# Fitting a minibinder to a Coat F domain protein

A histidine sits on a helix of the Coat F domain-containing protein from Bacillaceae, amid a patch of hydrophobic side chains and acidic loop residues. That patch is our target site, and a 75-residue minibinder meets it mainly through its third and fourth helices.

Target sequence: MHILPAADLGIMAQHLSAHKGIIRKLNIYQRMVQSSELKKIISQQANAMQGHVHIMLAFIDPAFHDPIEVPPLYVFEEKGYENWQSGNAGENDQWIALETHSTAKQMAGNNFSSALMMQDLAVRNAHVEMALQQTELLRRYEAFLEETGWMYVPQSDIRSQQDTYRHFYQAFYS

Starting binder: GLRELVEELAESAERGGPNVPELAERIARAAKASERPSMQYIAARYWIDQEAKERGLEDKAPDLHRQVIDAYVRA

In silico complex, binder last:
């Protein structure tokens, strides 16, 4: 019988409740979006989160004895999704892309913060990896948002970067 | 490999499920025999969800999961 620290169990219970709601939300979004590229990202996020549910349930099952490893993100890809037809953006695609981008950011942050509070090293390491998977999904949403023109990324300037470098180089190596 | 066994599990479930218990045992043993047993087990659990969704077998998915869980824990 494998017994978890109380903090690890309690945090995973809250994560499992959140996963149930977010997975339902992502499945609804998949039916509403028209862009096949956006649908692919949302599908992969929902699938990865379902896999994360299986991982957390395996940690919580006292009869489960094996060390638990998070599969790589590509395991959660839809079968045959590379053949999905490209569609024009629908009326909901922009706000959904922005909302799912925010969801991936929040889930990555929450998983990382939770990992720092966990005592079981395997549980902690799994949540770090699950945070990194949400971070990669965040990157995919950002690439989509930039490609569509739905995200503006202001740039700094080279003078400001040079001044910042000089200031801190002197602070550390003067 | 293990993905193909999960496909067979779902096919058996579609036909009324005569081989589901045997296929669940084969899936569990294949995962246990691999270099990464828990990773393969988690992948199989996700692939069950995928196959159930594609075949319209969501009502049967809990039983498929239960049988694979029980077989894996026994192994």

All structures and binding effects described here come from a prediction model, not from laboratory measurement. Each trial mutates the baseline, meaning the best design so far, and is compared with it. Mutated residues always belong to the binder.

## Trial 1: Arg45 to Met

Arg45, on helix 3, lies against target His54 and hydrogen bonds to it. With Met in its place, the design is predicted to bind far better and becomes the baseline.

Met45 keeps the packing without the hydrogen bond. Binder His65 also settles against the histidine, and binder Met39 reaches target Val70. The histidine probably prefers an uncharged neighbour of moderate size to a long, positive one.

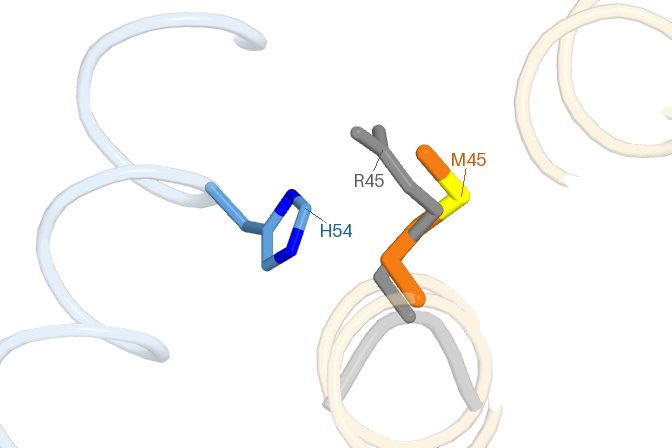
Arg45 to Met beside target His54, with the old side chain in gray, the new one in orange and the target in blue. Only one of the repeated predictions is pictured each time, with dashes for its possible hydrogen bonds; the text follows the consensus of the predictions, so the two can differ.

## Trial 2: Lys32 to Glu, Arg36 to Leu, Ala43 to Val

Lys32 on helix 2 and Arg36 in the following loop form salt bridges with target Asp66 and Glu69, respectively. Ala43 on helix 3 grazes target Pro71 and Val75. The modelled interaction gets much weaker.

Val43 packs more fully against those hydrophobic residues, but the salt bridges disappear. Removing positive charge and adding an acid beside an acidic loop may be the cost, though no mutation is tested separately.

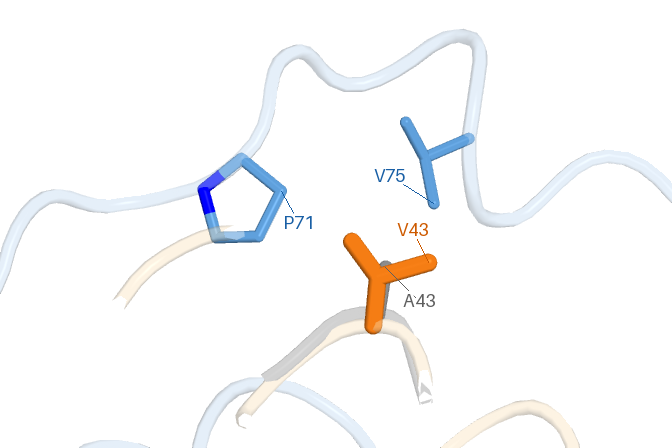
Ala43 to Val, with target Pro71 and Val75.

## Trial 3: Arg36 to Phe, Glu51 to Ile, Lys53 to Arg

Arg36 pairs with target Glu69. On helix 3, Glu51 pairs with target Lys79, while Lys53 hardly reaches target Glu78. The predicted effect is strongly negative.

Arg53 gains a salt bridge to target Glu78, but Phe36 and Ile51 give up theirs, and binder Glu7 also lets go of target Lys79. The lost pairings plausibly outweigh the new one.

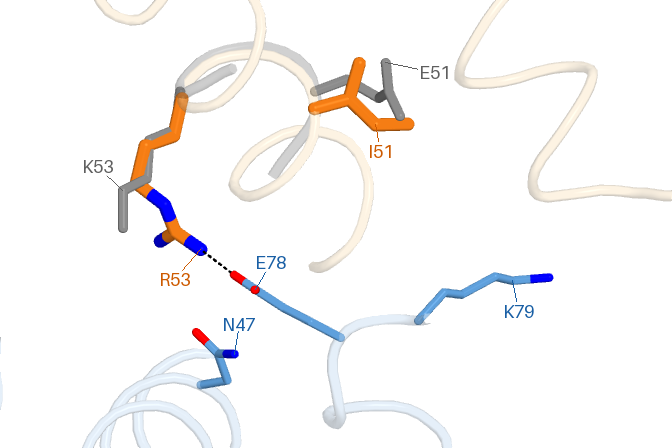
Lys53 to Arg and Glu51 to Ile, with target Asn47, Glu78 and Lys79.

## Trial 4: Tyr46 to Met

Tyr46 on helix 3 rests against target Asn47, Gln50 and Phe76, hydrogen bonding to the asparagine and the phenylalanine's backbone. Predicted binding is about the same with Met, so the baseline keeps Tyr.

Met46 contacts target Asn47, Gly51 and Phe76, which suggests that flexible hydrophobic packing can stand in for the ring and its hydrogen bonds.

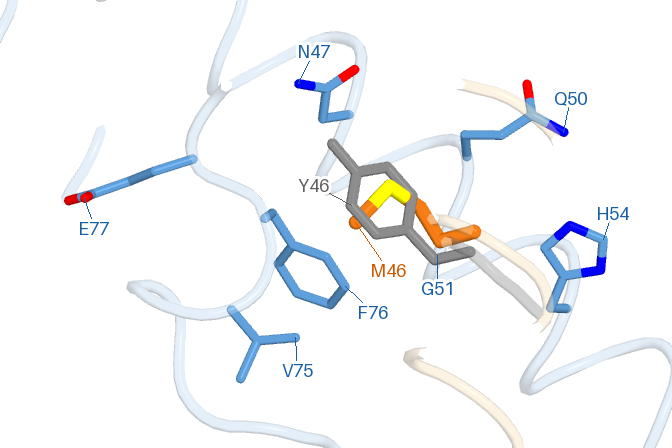
Tyr46 to Met among target Asn47, Gln50, Gly51 and Phe76.

## Trial 5: Ser38 to Gly, Met39 to Lys, Met45 to Lys

Early in helix 3, Ser38 hydrogen bonds to the backbone of target Pro67 and Glu69, and Met39 lies along target Glu69, Val70 and Pro71. Met45 covers target His54. This variant is predicted to bind far worse.

The lysines keep the same neighbours, while Gly38 makes only faint contact. Charge at packed positions, lost hydrogen bonds and a helix loosened by glycine could all contribute.

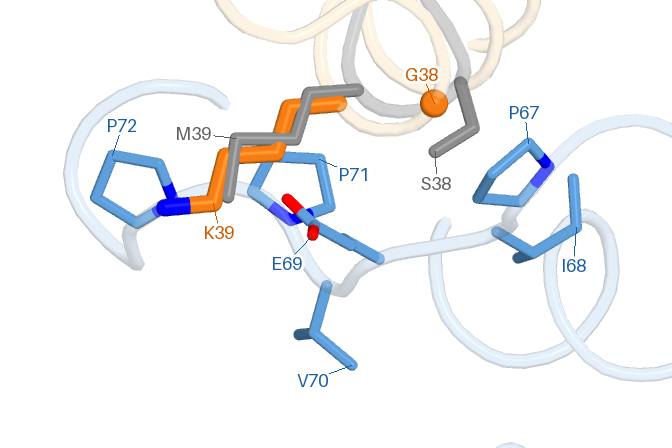
Met39 to Lys and Ser38 to Gly along the target loop from Pro67 to Pro72.

## Trial 6: Arg36 to His

Arg36 makes a salt bridge with target Glu69. Swapping in His leaves the modelled interaction essentially unchanged, and Arg stays.

His36 hydrogen bonds to the same glutamate, so a polar partner appears sufficient here, even without a full positive charge.

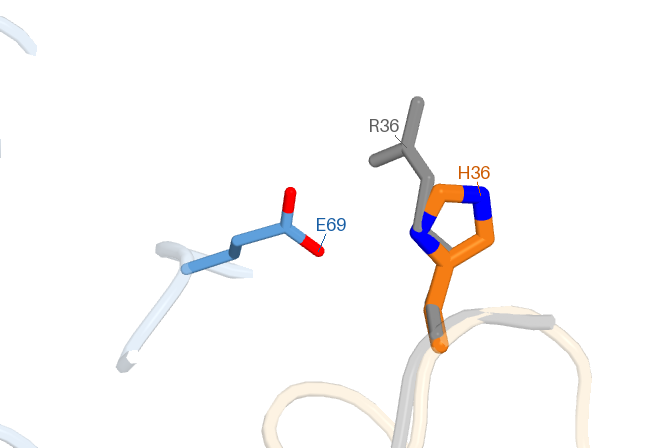
Arg36 to His beside target Glu69.

## Trial 7: Ile69 to Arg

Ile69, on helix 4, only brushes target Asp61. The predicted effect is positive, and Arg69 joins the baseline.

Arginine forms a salt bridge with the aspartate, and binder Ser38 picks up contact with target Phe64. The gain likely comes from offering the acid a charged partner long enough to reach it.

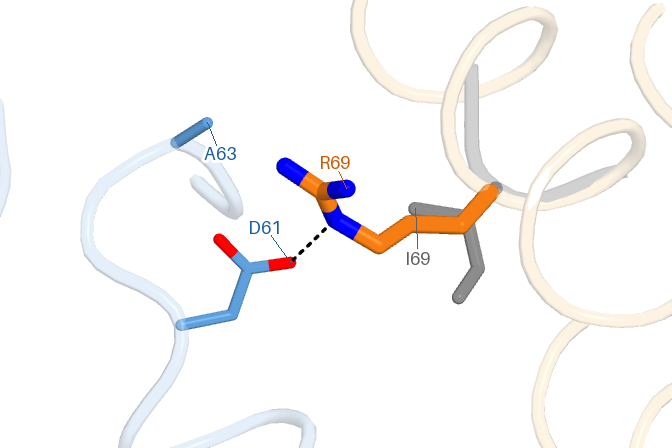
Ile69 to Arg, with target Asp61 and Ala63.

## Trial 8: Glu7 to Phe, Ala43 to Arg, Asp49 to Lys

Glu7 on helix 1 pairs with target Lys79, and Ala43 skims target Val75. Asp49 on helix 3 hydrogen bonds to target Gln50 and His54. Together, the mutations make the modelled interaction much weaker.

The salt bridge and those hydrogen bonds vanish, while Arg43 presses against target Pro71 and Val75. Either the missing polar contacts or a charge on that hydrophobic patch could be responsible.

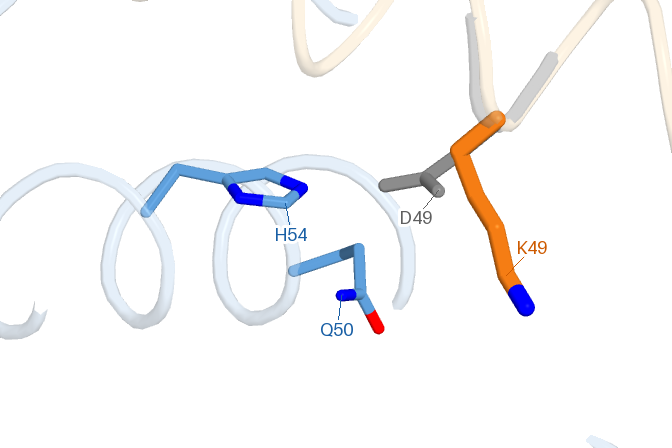
Asp49 to Lys near target Gln50 and His54.

## Trial 9: Lys32 to Arg, Ile42 to Val, Tyr46 to Glu

Lys32 pairs with target Asp66, Ile42 on helix 3 nestles against target Ile55 and Pro71, and Tyr46 meets target Asn47, Gln50 and Phe76. The combination is predicted to bind much worse.

Arg32 and Val42 retain their partners. Glu46 loses target Gln50 and moves its backbone hydrogen bond from target Phe76 to Gly51. An acid beside the phenylalanine may be costly, as may the thinner packing of valine.

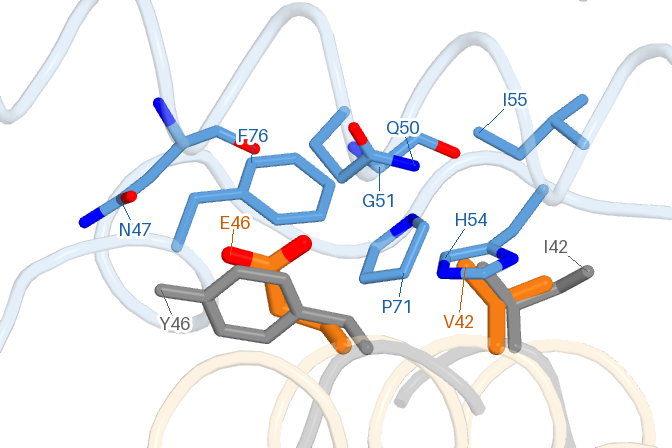
Tyr46 to Glu and Ile42 to Val, with target Asn47, Gly51, Ile55, Pro71 and Phe76.

## Trial 10: Lys32 to Arg

Here Lys32, the partner of target Asp66, changes alone. The predicted effect is neutral, and the baseline stands.

Arg32 preserves the salt bridge. This points to binder positions 42 and 46, singly or together, as the likely source of the drop in trial 9.

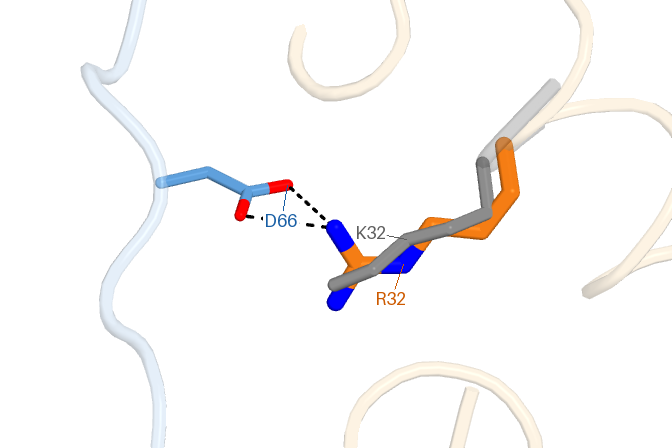
Lys32 to Arg beside target Asp66.

## Trial 11: Asp49 to Thr

Asp49 hydrogen bonds to target Gln50 and His54. The Thr variant is predicted to bind about as well and is not carried forward.

Thr49 still lies against the glutamine and hydrogen bonds to the histidine. A short polar side chain seems to serve, with or without negative charge.

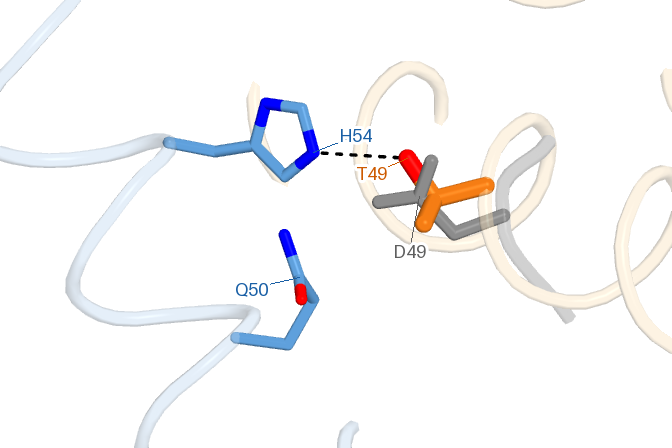
Asp49 to Thr, with target Gln50 and His54.

## Trial 12: Met45 to Tyr

Met45 sits against target His54. With Tyr there, the modelled interaction gets far weaker.

Tyr45 touches the histidine too, but binder His65 no longer does. Binder Ser38 and Met39 also lose target Phe64 and Pro72, respectively. The large ring may crowd the site and shift the surrounding interface.

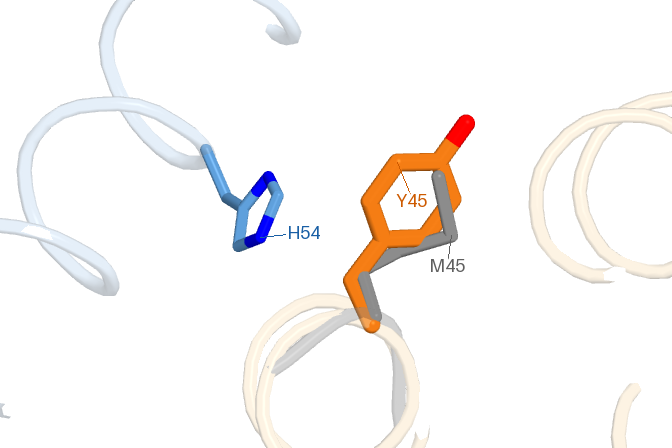
Met45 to Tyr against target His54.

## Trial 13: Val73 to Arg

Val73 on helix 4 contacts target Ala63. The mutant is predicted to bind worse.

Arg73 keeps that contact and adds a salt bridge to target Asp61, so the contacts alone do not explain the result. One possibility is competition with binder Arg69, which already pairs with that acid.

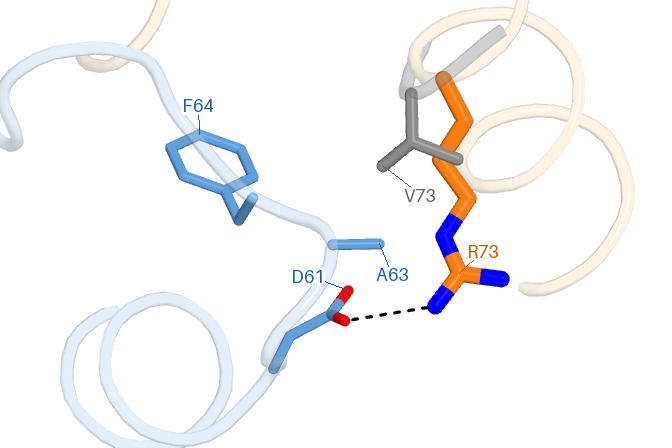
Val73 to Arg near target Asp61, Ala63 and Phe64.

## Trial 14: Tyr46 to Phe, Asp49 to Glu, Arg69 to Lys

Tyr46 hydrogen bonds to the backbone of target Phe76, Asp49 engages target Gln50 and His54, and Arg69 pairs with target Asp61. The predicted effect of these conservative swaps is negative.

Glu49 and Lys69 maintain the polar links, but Phe46 loses the backbone bond and its contact with target Gln50. Binder Ser38 and Met39 shed some packing as well. Small changes in fit may add up, with no single culprit evident.

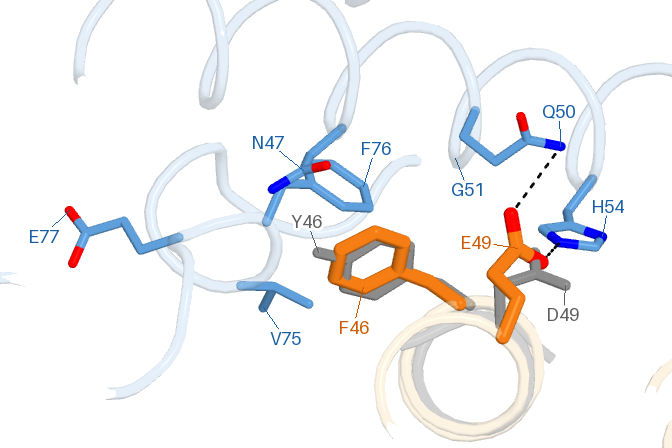
Tyr46 to Phe and Asp49 to Glu, with target Asn47, Gln50, His54 and Phe76.

## Trial 15: Lys32 to His

Lys32 forms a salt bridge with target Asp66. The modelled interaction hardly changes with His, and Lys remains in the baseline.

His32 scarcely reaches the aspartate, so this bridge looks dispensable. Its loss alone probably does not account for trial 2.

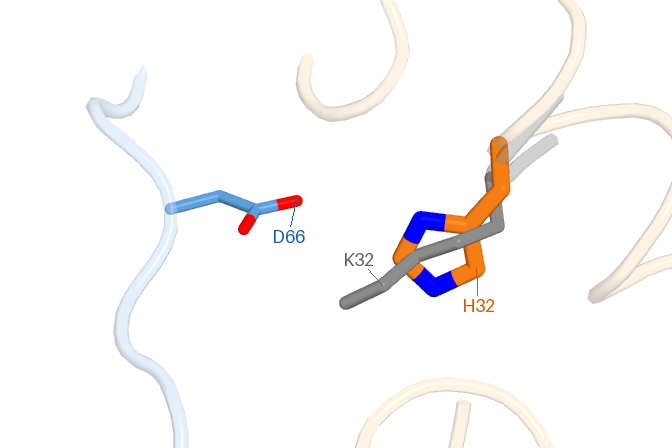
Lys32 to His near target Asp66.

## Trial 16: Met45 to His, Tyr46 to Leu, Lys53 to Asn

Met45 contacts target His54, Tyr46 lies against target Asn47, Gln50 and Phe76, and Lys53 pairs with target Glu78 in this baseline. The net predicted effect is negligible, and none of the mutations is kept.

His45 stays on the histidine, Leu46 meets target Gln50 and Phe76, and Asn53 has no lasting contact. Medium-sized, uncharged residues seem acceptable at binder positions 45 and 46, although opposing effects could be cancelling.

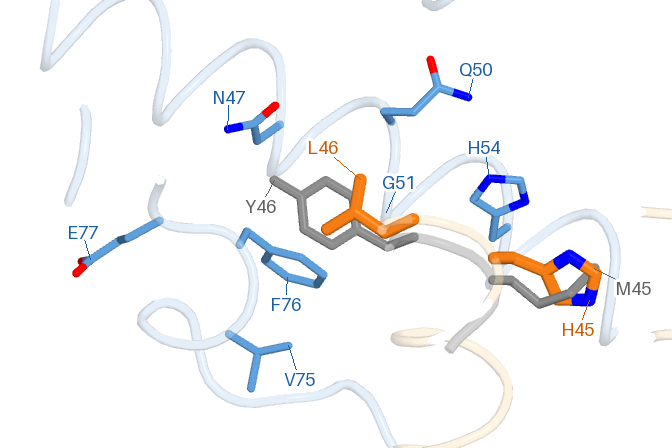
Tyr46 to Leu and Met45 to His, with target Gln50, His54 and Phe76.

## Trial 17: Arg36 to His, Ser38 to Met, Ala43 to Ile

Arg36 pairs with target Glu69. Ser38 touches target Phe64 and Ile68 and hydrogen bonds to that loop's backbone, while Ala43 just reaches target Val75. The modelled interaction gets stronger, and all three mutations are kept.

His36 hydrogen bonds to the glutamate. Met38 trades the backbone bonds for packing across target Phe64, Asp66, Pro67 and Ile68, and Ile43 fits against target Pro71 and Val75. Since His36 alone is neutral in trial 6, the larger hydrophobic side chains probably supply the gain, in unknown shares.

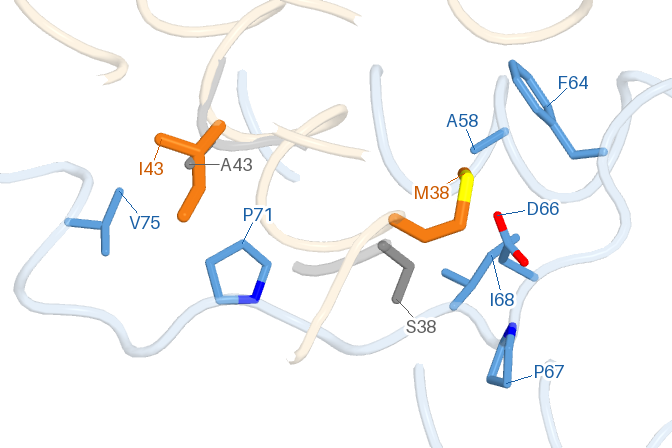
Ser38 to Met and Ala43 to Ile, with target Phe64, Asp66, Pro67, Ile68, Pro71 and Val75.

## What this target wants from a binder

The best design overall comes from trial 17 and is predicted to bind far better than the start, with a confidently modelled interface. It carries Arg36 to His, Ser38 to Met, Ala43 to Ile, Arg45 to Met and Ile69 to Arg.

Final binder: GLRELVEELAESAERGGPNVPELAERIARAAKASEHPMMQYIIAMYWIDQEAKERGLEDKAPDLHRQVRDAYVRA

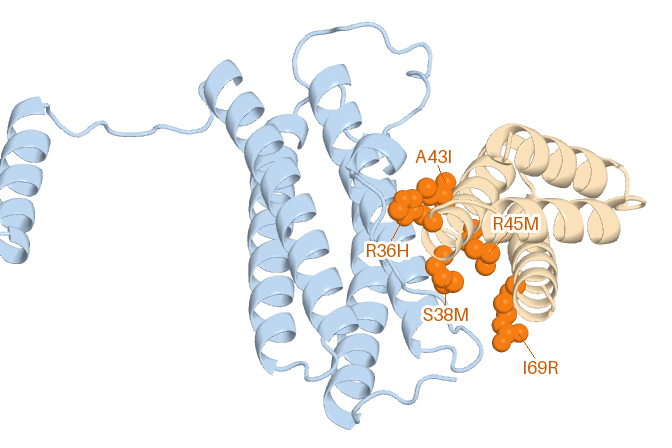
The final complex, with the target in pale blue, the binder in pale orange and side chains that differ from the start as orange spheres.

The predictions favor a largely hydrophobic face on binder helix 3. The clearest preference is at position 45, against target His54: Met does far better than Arg or Tyr, and His is tolerated in combination. Binder Met38, Met39, Tyr41, Ile42 and Ile43 extend this face over target Ile55 and the stretch from target Phe64 to Val75. Binder position 46 suits a sizeable uncharged residue, such as Tyr or Met, against target Phe76.

Around that core, the models favor a short polar residue at binder position 49 for target His54, a hydrogen bond donor at 36 for target Glu69, and Arg at 69 for target Asp61. Binder position 32 accepts Lys, Arg or His.

They argue against Arg or Tyr at binder position 45 and Arg at 73. With less certainty, because the mutations come in groups, they also discourage placing charges in the hydrophobic face or stripping several polar partners from its rim at once.